# Substitutions in a nanobody against an AraC/XylS-type protein

The target is an HTH araC/xylS-type domain-containing protein from Prolixibacteraceae.

Target sequence: MNKLGIHDMTVELGKIEIMGELSEKKLQMFDAALRNAGLELIRDKKMQHIEKIKAAIYELVYLEDDLPKPNNSDYISKKVSLSYTYINTVFSEMLGTTIEKYIIEQRIERVKELLAYTELSLTDMAFKLHFSSVAHLSSQFKKLTGVNPSFYQKLRNRGKVKP

Starting nanobody binder, numbered sequentially along the chain: DVQLQASGGGSVQAGGSLRLSCVASQNSVGFAPMGWYRQVPGSQRERVALIARDFITYAGSVEGRFTISRDNAKNSIYLQMNNLKPEDSAVYYCRANGARSYWGQGTQVTVSS

Structure prediction before any mutation:
């Protein structure tokens, strides 16, 4: 039994002329509640899409020599079965950043992991993570962290036992 | 220097379940992304599942049926495979993506109609 749902609307249609004023106020409250619930459902759906988009981006960051290097937009769009225009719009709306910036940020997080836990050279990291060059990796790393990778590694190694 | 040992394969009827395990020989892979891959003869290896620090992803063909998990205390990852189909038949490999890719020896999964 609905409190003020479709069932109540059907019964109220039969009584409308007798209780019009009260029914109208209840209908206005019901309509406002439906609009608010609809906005919450749309937001929840957009967040579900965001989680799928993030997962696709993470797959891109960990794609290596055992998989072809795909175009980022094609890969993400195909993986989540959504147009890239929609993906860009919802990602910017919900997270306040671009997909391209987010991809670079995840690649740099991976560089931080490799610097902390491996002996890979920056050349090997640039190749492994599909940077165009060591210079490109270093530039993006400094842009996001404030320091170049070599300095970052020295700070981490002095304060940390390698695993 | 890192060795991965995969186990838990076998033969099952369609609709059945199997659980694969992959044990690493050293703790140095606890930071590393790890995953399960599968291969039928004459085909390329296909990524089935990936687990990393903050993310888990699956191939579309197995999503909802397979679950990857990690137990860092045991240096292990697992693949719970439910509702198995004949097209899931393959050799399954685990991988750790550390300084380079480390691969386990495969474990055969055979699903009969």
């Amino acid at each position: 039994m609905n409190k003020l749902g479709i069932h109540d609307m059907t019964v109220e249609l039969g009584k409308i002329e007798i209780m019009g004023e009260l029914s109208e106020k209840k209908l206005q409250m019901f309509d406002a509640a439906l609009r608010n619930a609809g906005l919450e459902l749309i937001r929840d759906k957009k967040m579900q899409h965001i989680e799928k988009i993030k997962a696709a981006i993470y797959e891109l960051v960990y794609l290596e020599d055992d998989l072809p290097k795909p175009n980022n937009s094609d890969y993400i769009s195909k993986k989540v079965s959504l147009s890239y225009t929609y993906i860009n719009t919802v990602f910017s709306e919900m997270l306040g950043t671009t997909i391209e910036k987010y991809i670079i940020e995840q690649r740099i997080e991976r560089v931080k992991e490799l610097l902390a836990y491996t002996e890979l050279s920056l050349t090997d990291m640039a190749f492994k993570l599909h940077f165009s060059s060591v210079a490109h990796l270093s530039s993006q790393f400094k842009k996001l962290t404030g320091v170049n990778p070599s300095f970052y590694q020295k700070l981490r190694n002095r304060g940390k036992v390698k695993p | 220097d890192v060795q991965l040992q995969a186990s838990g394969g076998g033969s099952v009827q369609a609709g059945g379940s199997l659980r694969l395990s992959c044990v690493a020989s050293q703790n140095s892979v606890g930071f590393a992304p790890m995953g399960w891959y599968r291969q039928v003869p004459g085909s390329q290896r296909e990524r089935v599942a990936l687990i990393a620090r903050d993310f888990i992803t699956y191939a579309g063909s197995v999503e909802g049926r397979f679950t990857i998990s990690r137990d860092n205390a045991k240096n292990s990852i697992y693949l719970q495979m439910n509702n198995l189909k004949p097209e899931d038949s393959a050799v399954y490999y685990c991988r750790a993506n550390g300084a380079r890719s480390y691969w386990g020896q495969g474990t055969q999964v055979t699903v009969s109609s």

All structures and binding effects described here are computational predictions, not measurements.

## 1. Position 57

With T to N at position 57 in CDR2, the binder is predicted to hold the target about as tightly as before. T57 hydrogen-bonds to the target's E59 and packs against it, while N57 keeps only the hydrogen bond. A small polar donor seems sufficient beside this carboxylate. The starting design remains the baseline.

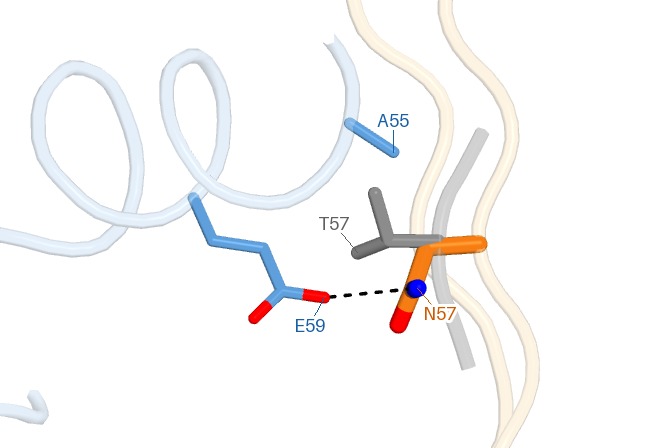
T57N near the target's A55 and E59, with the old side chain gray, the new one orange and target residues blue. Throughout, dashed lines are the polar contacts of just the one model drawn; only those that persist from model to model count as bonds in the text.

## 2. Position 52

Substituting A to F at position 52 in CDR2 compromises predicted affinity. A52 nestles against the target's Y58 and Y62, whereas the variant cannot be placed reliably on the target. A phenyl ring is probably too large for the space the methyl group fills, and A52 stays.

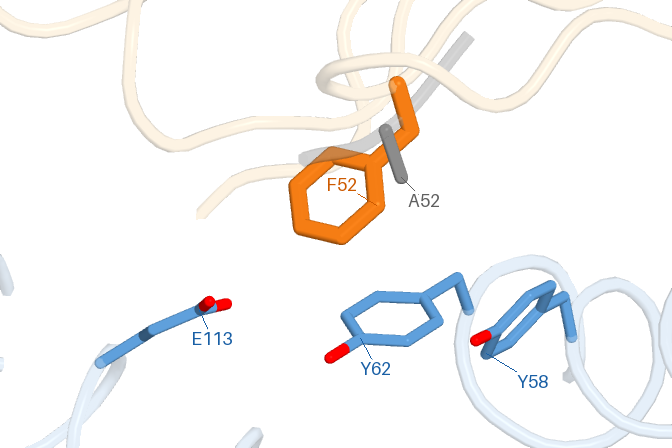
A52F with the target's Y58, Y62 and E113.

## 3. Position 99

Versus the baseline, the design with A to S at position 99 in CDR3 is predicted to be an equally good binder. Both small side chains rest on the target's T118 and L120. A new salt bridge between binder R53 and target E109 brings no clear advantage, and the substitution is not kept.

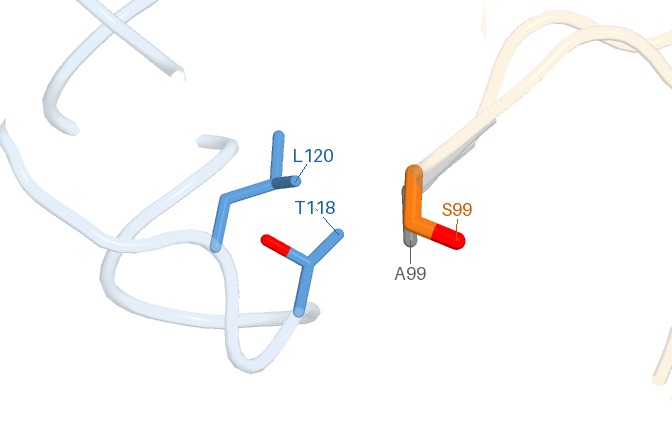
A99S with the target's T118 and L120.

## 4. Positions 31, 97 and 100

With F to L at position 31, N to H at position 97 and R to A at position 100, the binder is predicted to bind far less tightly. In the baseline, F31 in CDR1 lies against the target's Y117 and T118. In CDR3, N97 hydrogen-bonds to target E64, R110 and K128, while R100 only grazes K128. No dependable complex emerges, so the loss cannot be assigned to one substitution. All three are dropped.

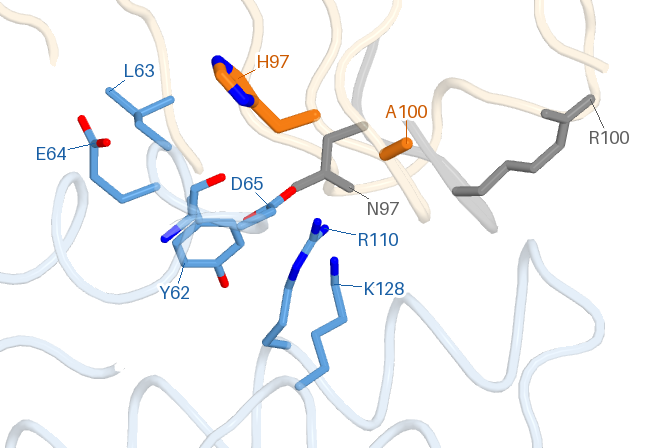
N97H and R100A near the target's E64, R110 and K128.

## 5. Position 97

Substituting N to D at position 97 lowers predicted affinity. D97 forms salt bridges with the target's R110 and K128 but gives up the hydrogen bond to E64. Elsewhere, binder S101 gains a backbone hydrogen bond to target D65, and binder F31 slips off T118. An amide can both donate and accept hydrogen bonds, which probably suits this mix of charges better than a carboxylate that would repel E64. N97 stays.

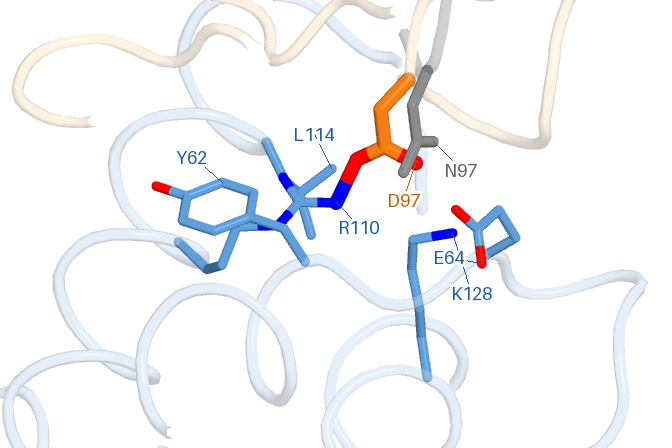
N97D among the target's Y62, E64, R110 and K128.

## 6. Position 31

Versus the baseline, the design with F to G at position 31 is predicted to be a much weaker binder. Glycine removes the ring that covers the target's Y117 and T118, and the model no longer settles on a convincing arrangement. This suggests that the ring anchors CDR1, although glycine may also loosen the loop. F31 is retained.

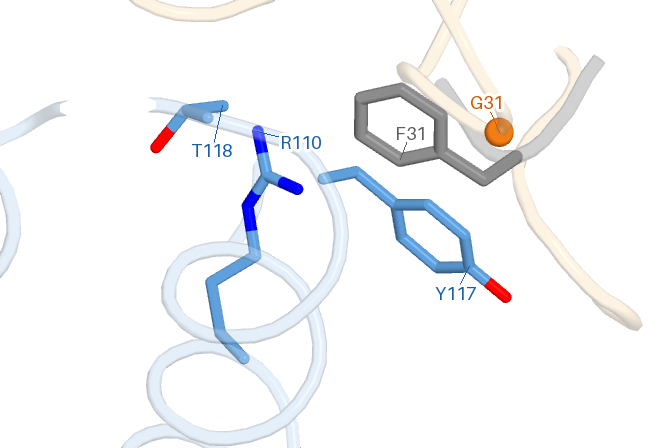
F31G with the target's R110, Y117 and T118.

## 7. Position 55

With F to W at position 55 in CDR2, modelled binding is about as tight as before. F55 packs on the target's Y58, and the larger indole also reaches A55 and E59. Meanwhile, binder N97 loses its hydrogen bond to target E64, which may offset the extra packing. The baseline does not change.

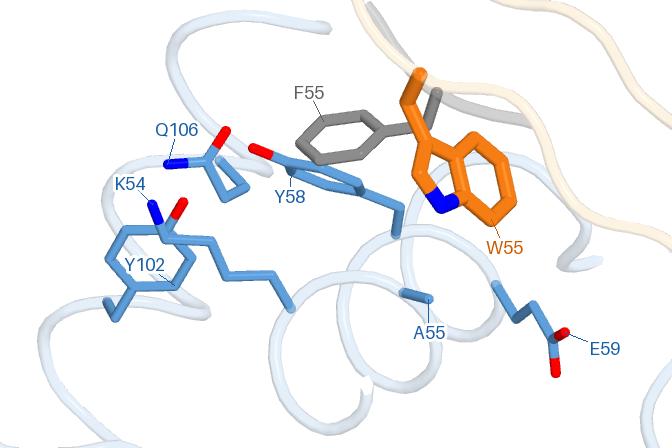
F55W beside the target's A55, Y58 and E59.

## 8. Positions 55, 98 and 101

Combining F to M at position 55, G to A at position 98 and S to Y at position 101 boosts predicted affinity. M55 preserves the packing on the target's Y58 and adds a backbone hydrogen bond to it. In CDR3, A98 is as peripheral as the glycine was. Where S101 merely brushes target E64, Y101 hydrogen-bonds to that residue and to the backbone of E64 and D65, and packs on D65.

Binder F31 and L50 also gain packing on target E113 and Y58, respectively, though binder R47 comes close to the like-charged K79. Tyrosine's reach into the acidic loop is a plausible contributor, but no substitution is tested alone. This design becomes the baseline.

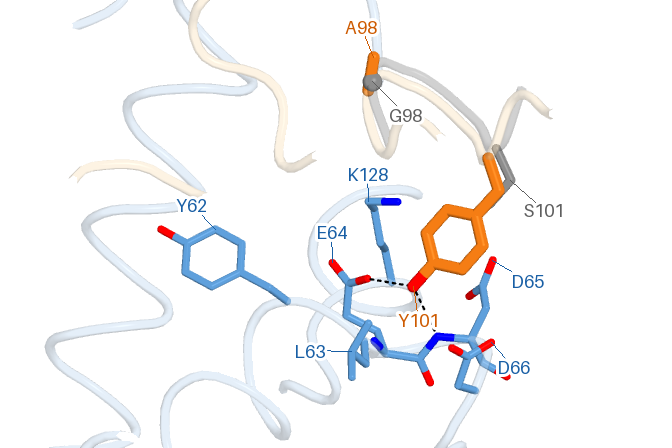
S101Y and G98A near the target's E64, D65, D66 and K128.

## 9. Positions 33, 53 and 57

Versus the new baseline, the design with P to L at position 33, R to Q at position 53 and T to V at position 57 is predicted to be a far weaker binder. P33 in CDR1 normally sits against the target's Y62 and R110, and R53 in CDR2 hydrogen-bonds to Y62 and Q106. Valine lacks the hydroxyl that T57 offers to target E59. With no trustworthy model of the variant complex, these possible causes cannot be separated. None of the substitutions is kept.

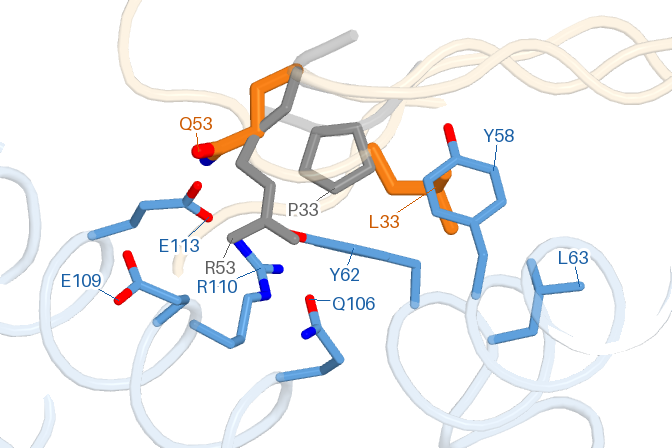
R53Q and P33L, with the variant laid onto the earlier design's pose, near the target's Y62, Q106, R110 and E113.

## 10. Positions 56, 57 and 101

With I to P at position 56, T to S at position 57 and Y to T at position 101, the binder is expected to bind less tightly. Position 56 makes little contact either way, and S57 still hydrogen-bonds to the target's E59. T101 hydrogen-bonds to target D65 but loses the tyrosine's broader hold on the loop.

CDR2 contacts also rearrange, with binder L50 and A52 letting go of target Y58 as L50 and M55 pick up neighboring residues. Either the shorter side chain at 101 or a proline-induced shift could be responsible. The baseline stands.

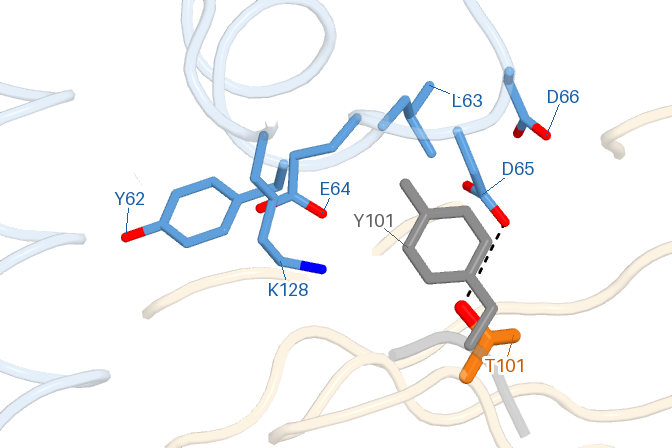
Y101T beside the target's E64, D65 and D66.

## 11. Position 50

Substituting L to G at position 50 in CDR2 raises predicted affinity. L50 packs on the target's Y58 and L63, while G50 has only a glancing contact with L63. Binder R47 now packs on target E59, and binder R95 hydrogen-bonds to the L63 backbone, although N97 and Y101 lose hydrogen bonds to target R110 and E64, respectively. Removing bulk may let the surrounding residues settle more favorably. G50 joins the baseline.

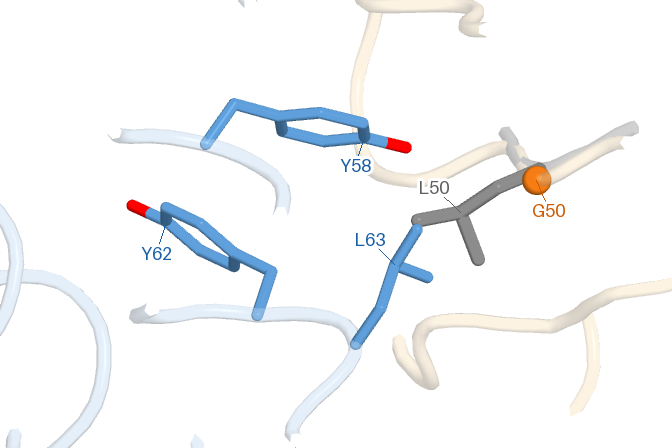
L50G with the target's Y58, Y62 and L63.

## 12. Position 98

Versus the baseline, the design with A to D at position 98 is predicted to be the weaker binder. A98 lightly touches the target's R110, L114, T118 and K128. D98 makes a backbone hydrogen bond to R110 but no salt bridge. The contacts do not explain the decline, though shielding an unpaired charge from water could be costly. A98 stays.

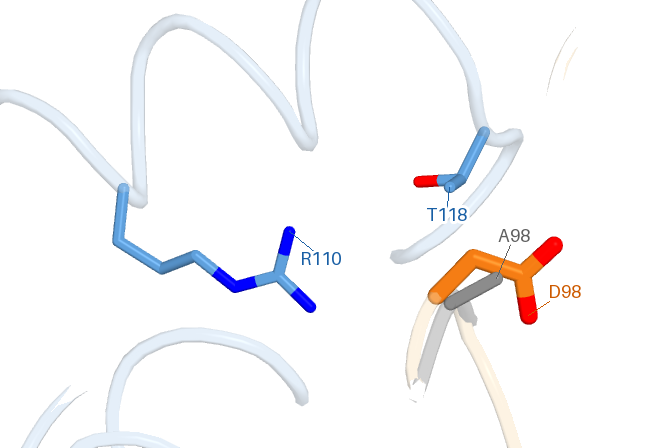
A98D with the target's R110 and T118.

## 13. Position 97

With N to W at position 97, modelled binding is far weaker. N97 hydrogen-bonds to the target's K128 and Y62 backbone, and through its own backbone to R110. W97 trades these bonds for packing on Y62 and R110, while binder R47, R53 and R95 each lose a contact. The indole probably crowds a site suited to a compact polar group, and it is not kept.

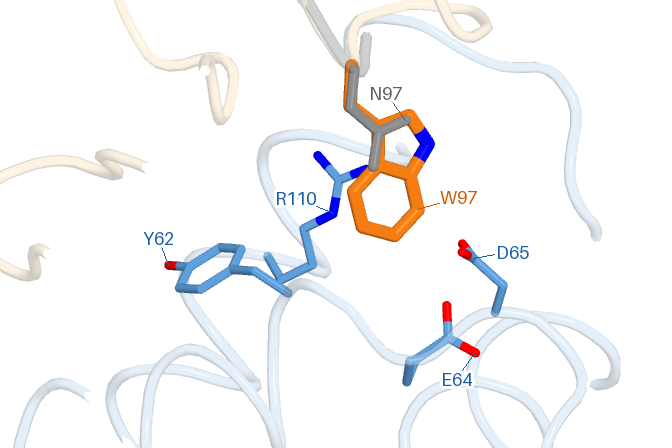
N97W, with the old binder laid onto the new pose, near the target's Y62, E64, D65 and R110.

## 14. Position 95

Substituting R to H at position 95 in CDR3 improves predicted affinity. R95 hydrogen-bonds to the backbone of the target's L63, whereas H95 packs on D65. Binder R47 takes over the L63 bond and is no longer close to target K79. Binder Y37 gains packing on target L67, and N97 bonds to the E64 backbone. The shorter side chain seems to let the target's loop fit better against the framework, and H95 enters the baseline.

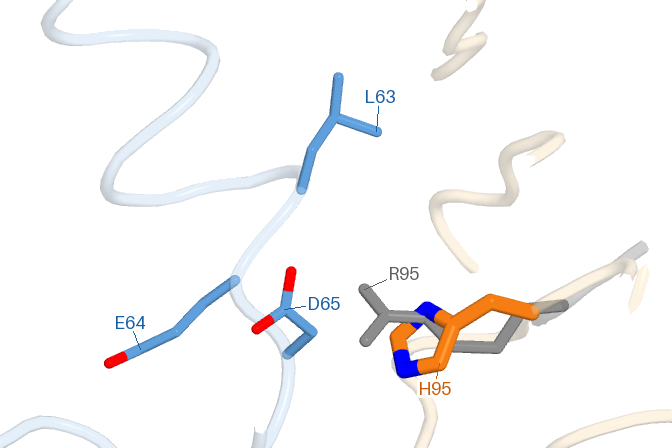
R95H with the target's L63, E64 and D65.

## 15. Positions 31, 50 and 97

Versus this baseline, the design with F to I at position 31, G to Y at position 50 and N to S at position 97 is predicted to be a much weaker binder. I31 reaches the target's Y117 but not T118. Y50 packs on target L63 and bonds to the E64 backbone, while binder R47 loses its links to E59 and L63. S97 bonds to target E64 and K128 but not to Y62 or R110. Crowding at 50 and reduced reach at 31 and 97 may all contribute. The set is dropped.

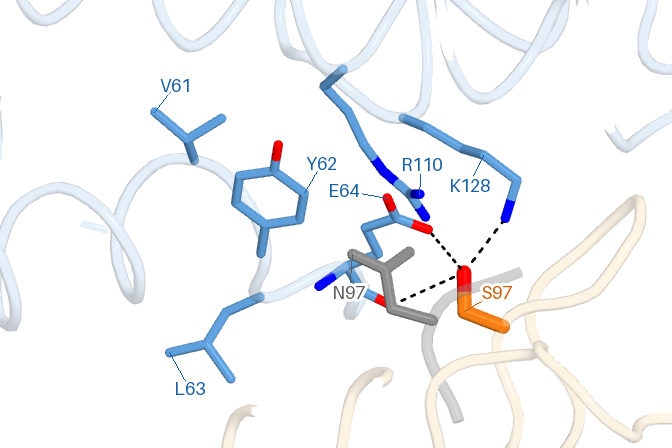
N97S among the target's Y62, E64, R110 and K128.

## 16. Position 51

With I to L at position 51 in CDR2, the binder is predicted to bind about as tightly as the baseline. Both isomers make only marginal contact with the target's L63, so the difference in branching probably matters little. I51 is retained.

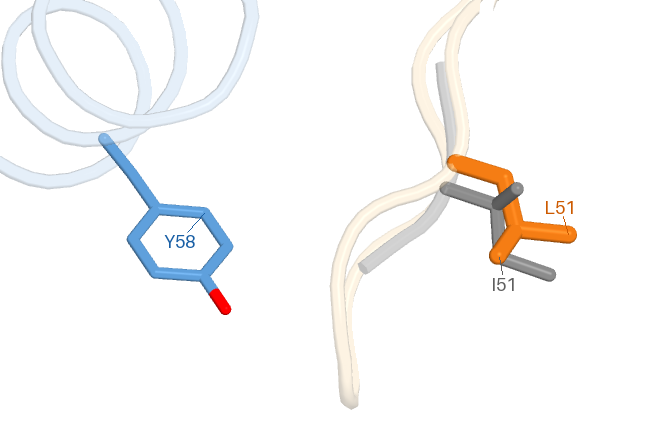
I51L with the target's Y58.

## 17. Positions 31, 53 and 99

Combining F to L at position 31, R to K at position 53 and A to K at position 99 reduces predicted affinity. L31 makes no stable contact in place of the ring's packing on target Y117 and T118. K53, like R53 in this baseline, lies at the fringe of the interface. K99 keeps target L120 but loses T118, and binder N97 loses hydrogen bonds to R110 and the E64 backbone. Weaker packing around T118 is a plausible cause, though the substitutions are not separated. The baseline is unchanged.

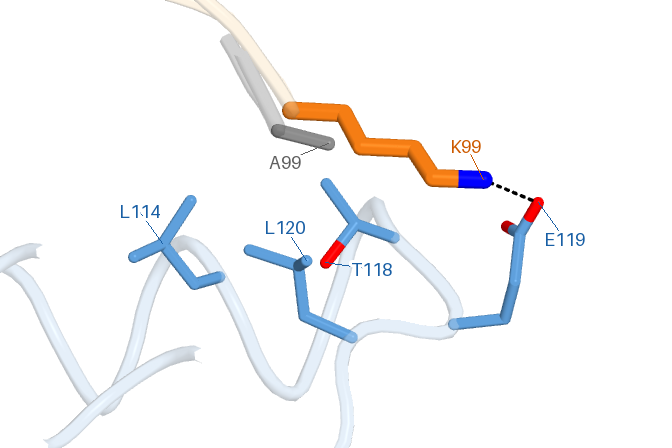
A99K near the target's L114, T118 and L120.

## The resulting binder

The best design is number 14, which carries L50G, F55M, R95H, G98A and S101Y. It is predicted to bind far better than the starting nanobody, with a confidently modelled interface.

Final sequence: DVQLQASGGGSVQAGGSLRLSCVASQNSVGFAPMGWYRQVPGSQRERVAGIARDMITYAGSVEGRFTISRDNAKNSIYLQMNNLKPEDSAVYYCHANAARYYWGQGTQVTVSS

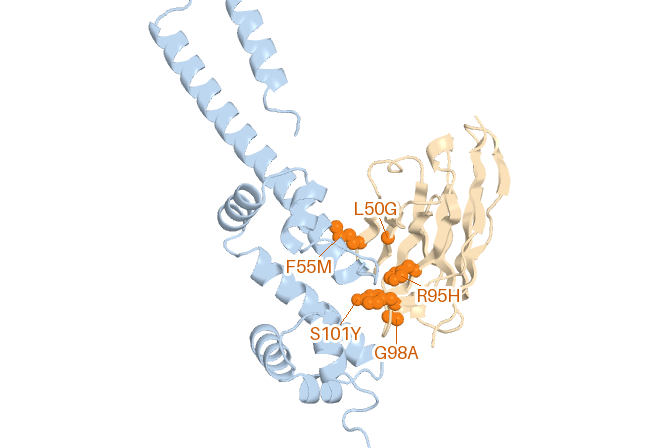
The final complex, with the target pale blue, the binder pale orange and side chains that differ from the start shown as orange spheres.

## What this target wants

The predictions favor keeping the binder's F31 against target Y117 and T118, and N97 as a compact, neutral link to R110, K128 and the backbone of Y62 and E64. Every design that replaces either residue fares worse, whether the substitution comes alone or with others.

Around the target's Y58 and Y62, the models favor close-fitting P33 and A52, with a hydrophobic side chain such as methionine at 55. Position 57 suits a small hydrogen-bond donor for target E59, and position 99 a small side chain against T118 and L120.

Along the target's L63 to L67 stretch, less bulk is favored at binder positions 50 and 95, where glycine and histidine each improve predicted binding alone. Y101 packs on this acidic loop, though its individual benefit is unproven, and framework residues Y37, R47 and W103 complete the contact.

The predictions argue against large rings at 52 or 97, aspartate at 97 or 98, and loss of the ring at 31. A new salt bridge or extra packing is not enough when it costs the contacts around it.